Substitutions in a nanobody against a putative thioesterase

The target is a putative thioesterase from Archaeoglobales, possibly one domain of it. Its site consists mostly of loops, with some strand and helix residues.

Target sequence: MRLEIEIWFGDVDAFGHVNNVKYARFLETARAKFFLEKFGKLEPTFVIRRLEMDFLVPMFLGETAVVEMWVGNIGNTSWEFLYRITDKASGREVVRARSVQVWVDLRTNTKMPIPEDVRKVLEAERRDEE

Starting nanobody: QVQLQESGGGLVQPGGSLRLSCAASGYTSNTISMNWVRQAPGEGREWVSGILYRTGKKYYADSVKGRFTIARDNVKNTLYLLMDSLKSDDTAVYYCARMDRGADGRDPYIYWGQGTQVTVSS

The site includes target F15, H17, N20, much of D54 to F60, and the loop from A89 to E93. Numbering is sequential along each chain and follows no antibody scheme. All structures and outcomes here are computed predictions, and real binding may differ. Each step alters the working design, the best so far, and is compared with it.

Problem 1. Y59 in the nanobody's CDR2 rests against target R92 and hydrogen-bonds to the backbone of E93. What does Y59R do?

Solution. It is predicted to impair binding severely, leaving no reliable pose. Arginine removes the ring and may be repelled by target R92.

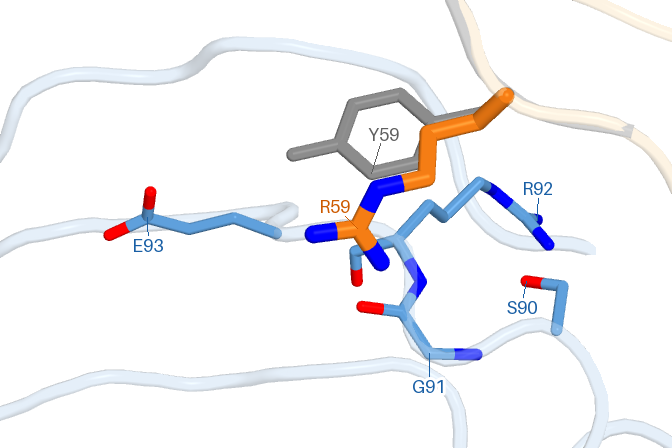
Y59R overlaid on the earlier pose, with the old side chain gray, the new one orange and target S90 to E93 blue. These views use one predicted model apiece and draw its polar contacts as dashes; a bond that most other predictions lack is treated as absent in the text.

Problem 2. P108 in CDR3 touches target N20 and F55, and its backbone hydrogen-bonds to N20. How does P108S fare?

Solution. The variant is a better predicted binder and becomes the working design. Serine keeps the backbone bond and the F55 contact while adding a hydrogen bond to N20, whose amide probably suits a hydroxyl partner. Nanobody M99 also gains contact with target L56.

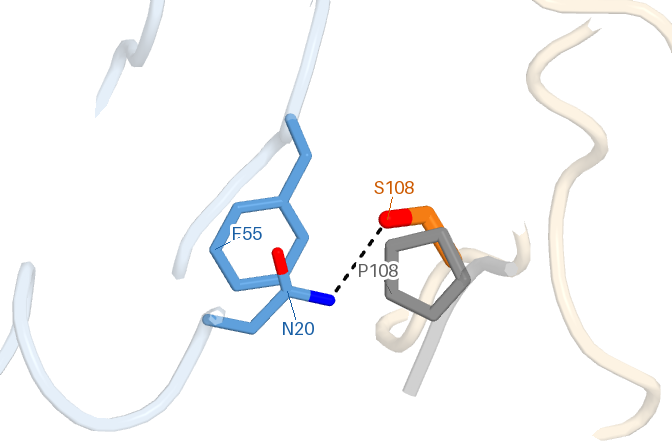
P108S beside target N20 and F55.

Problem 3. I32 in CDR1 meets target L56, while I110 in CDR3 meets target H17 and P58. What follows from I32W+I110N?

Solution. The pair is far inferior by the score, with no dependable placement. Added bulk at 32 or lost hydrophobic contact at 110 could be responsible.

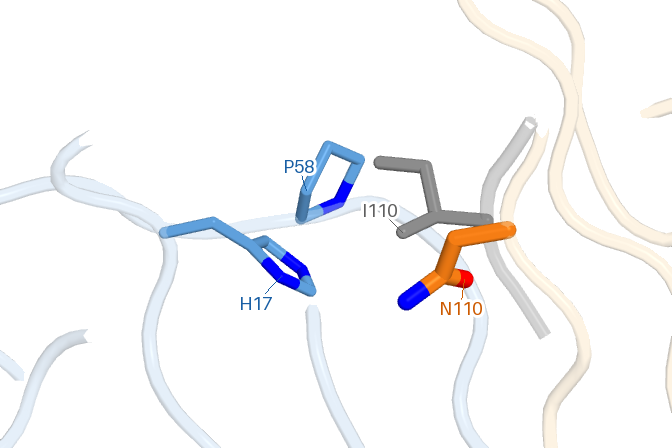
I110N on the earlier pose, near target H17 and P58.

Problem 4. S33 in CDR1 hydrogen-bonds to the backbone of target L56. What is the effect of S33N?

Solution. The result is a much poorer predicted binder whose pose is uncertain. Asparagine can form hydrogen bonds, but may be too long to fit so near the target backbone.

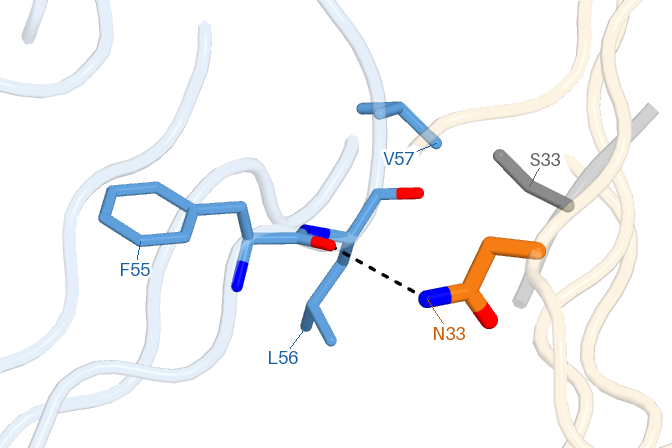
S33N with target F55, L56 and V57.

Problem 5. N35 in CDR1 contacts target P58, and L52 in CDR2 contacts target L56. How does N35H+L52W compare?

Solution. It is predicted to impair binding greatly, and no convincing complex emerges. Both side chains grow, which suggests crowding, though neither is tested alone.

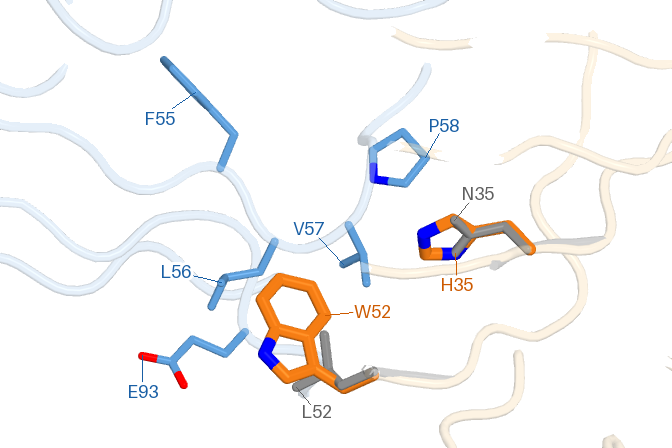
N35H+L52W on the earlier pose, around target L56 and P58.

Problem 6. In CDR2, R54 has no consistent target contact, while Y59 engages target R92 and the E93 backbone. What does R54K+Y59W do?

Solution. This pair is predicted to improve binding, and both substitutions join P108S in the working design. K54 also lacks a consistent contact. W59 lies against target V57, R92 and E93 without the tyrosine's hydrogen bond, and nanobody M99 loses a contact with target P58. The broader ring plausibly outweighs these losses, but its effect is not separated from that of R54K.

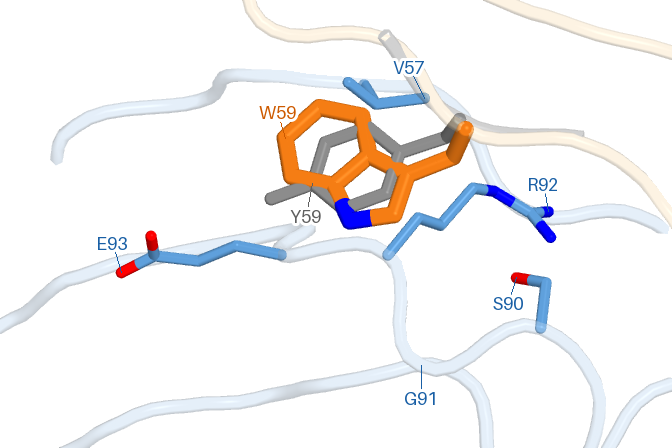
Y59W beside target V57 and S90 to E93.

Problem 7. Nanobody S33 bonds to the target L56 backbone, and R101 in CDR3 grazes target D54. What happens with S33V+R101H?

Solution. By the score it is far inferior, and its placement is unresolved. Valine lacks the bonding hydroxyl, a likely cost, although R101H may contribute.

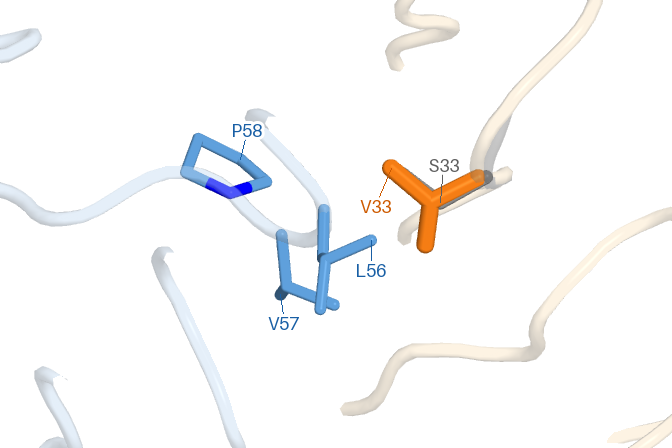
S33V on the earlier pose, near target L56, V57 and P58.

Problem 8. In CDR3, D107 hydrogen-bonds to target N20, and I110 sits against target H17 and P58. How does D107G+I110L fare?

Solution. Predicted binding is essentially unchanged, so the working design stays. L110 keeps both contacts, G107 loses the bond, and nanobody M99 trades target V57 for P58. Leucine seems an adequate replacement, and the D107 bond appears dispensable in this pairing.

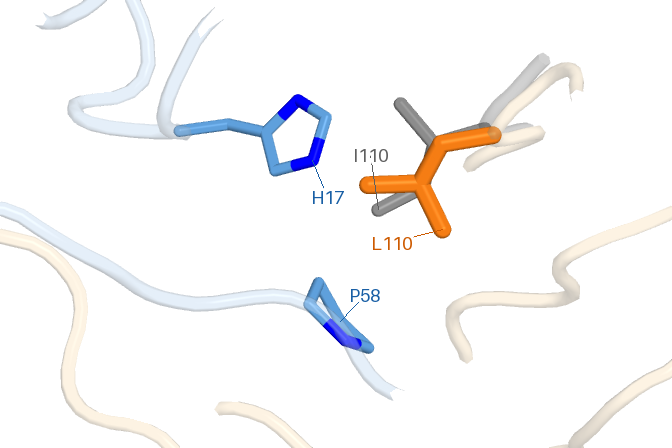
I110L with target H17 and P58.

Problem 9. Nanobody I110 again starts against target H17 and P58. What does I110T do?

Solution. It gives a poorer predicted binder. T110 only brushes H17 and loses P58, probably because threonine is too small and polar to span both rings.

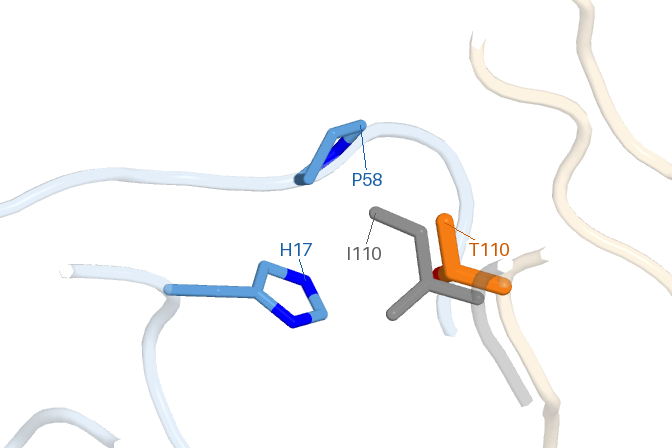
I110T with target H17 and P58.

Problem 10. Nanobody W59 covers target V57, R92 and E93, while nanobody S108 bonds to target N20 and touches F55. What follows from W59Q+S108I?

Solution. Binding is predicted to be badly impaired, with no trustworthy pose. Losing the aromatic surface, the hydroxyl or both could explain this.

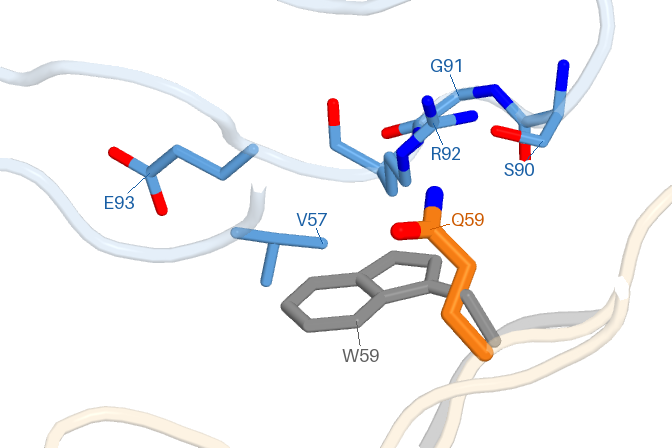
W59Q on the earlier pose, near target V57 and S90 to E93.

Problem 11. Nanobody R101 makes only glancing contact with target D54. How does R101M compare?

Solution. It is a far poorer predicted binder. M101 has no lasting target contact, but so small a contact change does not explain the drop. Arginine might supply charge attraction or support the shape of CDR3.

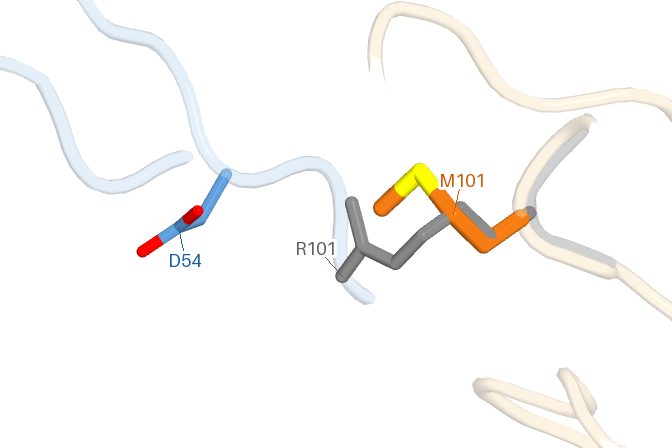
R101M near target D54.

Problem 12. Nanobody I32 leans on target L56, and its neighbour S33 bonds to that residue's backbone. What does I32N+S33N do?

Solution. The variant is greatly inferior by the score. N32 has no stable contact, and N33 merely skims target F55 and L56. Nanobody L52, D107 and S108 lose their respective contacts with target L56, N20 and F55, although W59 gains a bond to the target G91 backbone and M99 reaches target P58. Disturbing the hold on L56 seems to shift the whole interface.

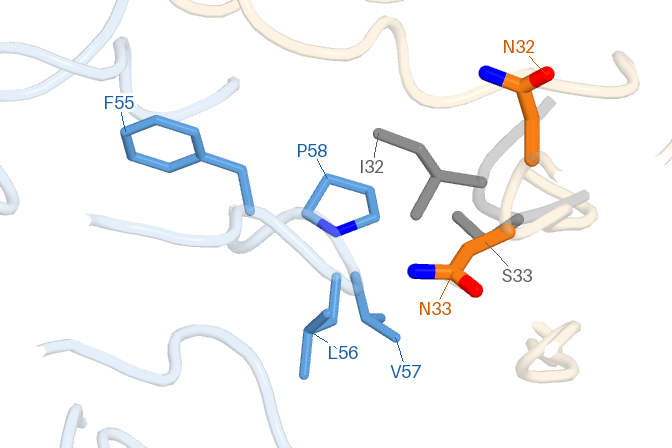
I32N+S33N beside target F55 to P58.

Problem 13. Nanobody I32 touches target L56, and nanobody W59 touches target V57, R92 and E93. What happens with I32Y+W59L?

Solution. The pair is predicted to impair binding sharply. Y32 spreads over target D54, F55 and L56, but L59 scarcely reaches V57 and R92. Nanobody W47 loses target S90, and D107 loses its bond to target N20. The missing ring is a plausible cause, though tyrosine may also be unfavorable despite its added contacts.

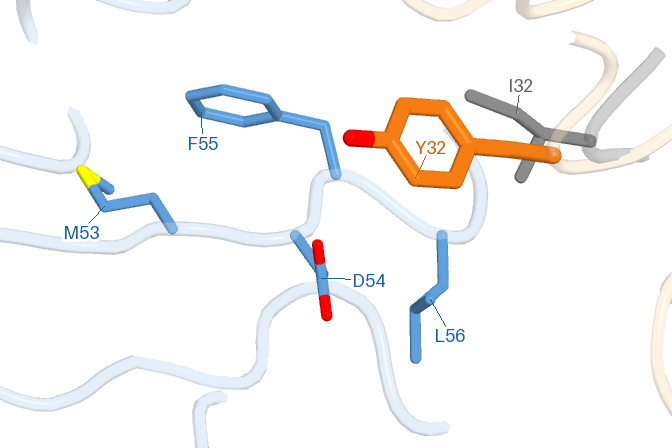
I32Y beside target M53 to L56.

Problem 14. Nanobody S33 still bonds to the target L56 backbone. What does S33N do now that the working design carries R54K+Y59W?

Solution. Again it makes a much poorer predicted binder with no settled pose. The preference for serine apparently holds in both backgrounds.

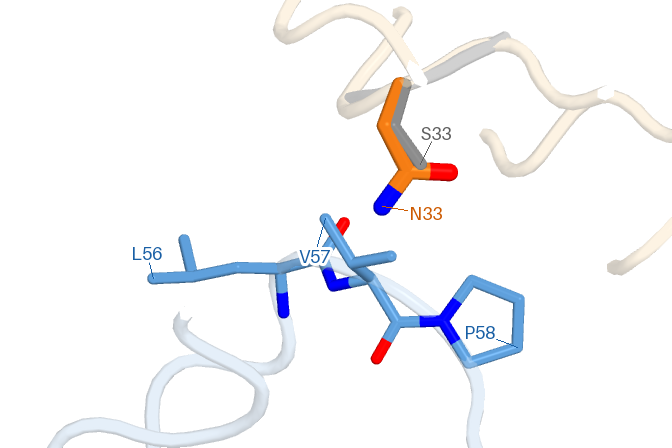
S33N on the earlier pose, near target L56, V57 and P58.

Problem 15. Nanobody W59 spans target V57, R92 and E93. How does W59F fare?

Solution. It is inferior by the score. F59 retains only R92, suggesting that an aromatic ring needs tryptophan's reach to cover this patch.

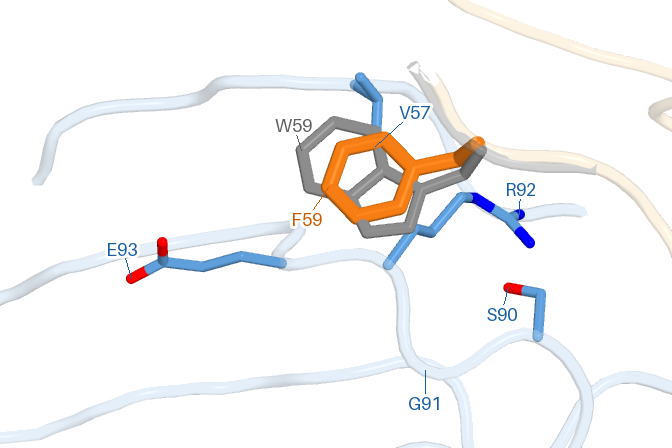
W59F with target V57 and S90 to E93.

Problem 16. Nanobody S33 bonds to the target L56 backbone, and nanobody W59 meets target V57, R92 and E93. What is the effect of S33M+W59R?

Solution. It is predicted to impair binding heavily, and no credible arrangement results. Methionine cannot replace the hydroxyl's bond, and arginine may again be repelled by target R92, so either could be responsible.

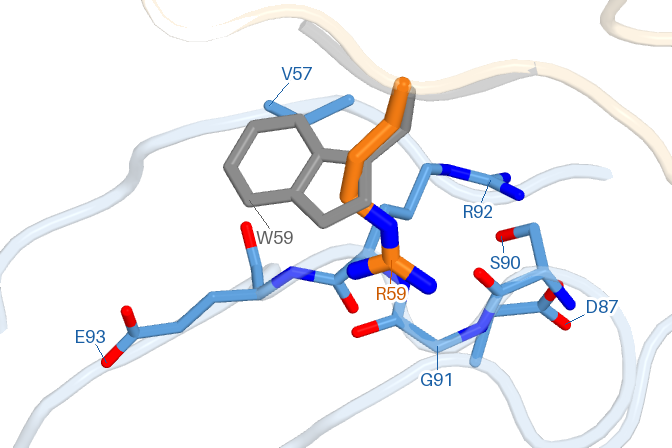
W59R on the earlier pose, near target V57, D87, R92 and E93.

The best design carries R54K+Y59W+P108S. It is a far better predicted binder than the start, with moderate confidence in its modelled interface.

Final nanobody: QVQLQESGGGLVQPGGSLRLSCAASGYTSNTISMNWVRQAPGEGREWVSGILYKTGKKWYADSVKGRFTIARDNVKNTLYLLMDSLKSDDTAVYYCARMDRGADGRDSYIYWGQGTQVTVSS

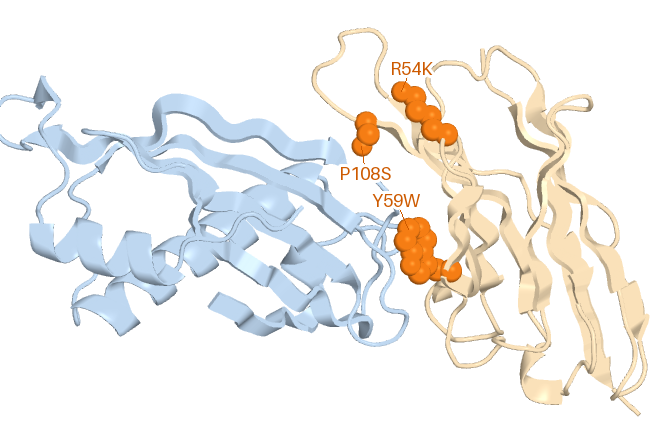
The final complex, with the target pale blue, the nanobody pale orange and side chains that differ from the start as orange spheres.

The predictions favor a binder that covers the target's hydrophobic stretch: nanobody I32 and L52 on L56, M99 on F55 and V57, and N35 on P58. Framework V37, W47 and W112 meet target F60, and R45 meets target F15, though these and M99 are never varied. Around that core, they favor a small hydroxyl at nanobody position 33 for the target L56 backbone, serine at 108 for N20, a broad aromatic at 59 for V57, R92 and E93, isoleucine or probably leucine at 110, and arginine at 101. They argue against larger residues at 33, arginine or a smaller ring at 59, polar residues at 110 and methionine at 101. Extra bulk at 32, 35 and 52 also looks unfavorable, although that evidence comes only from paired substitutions.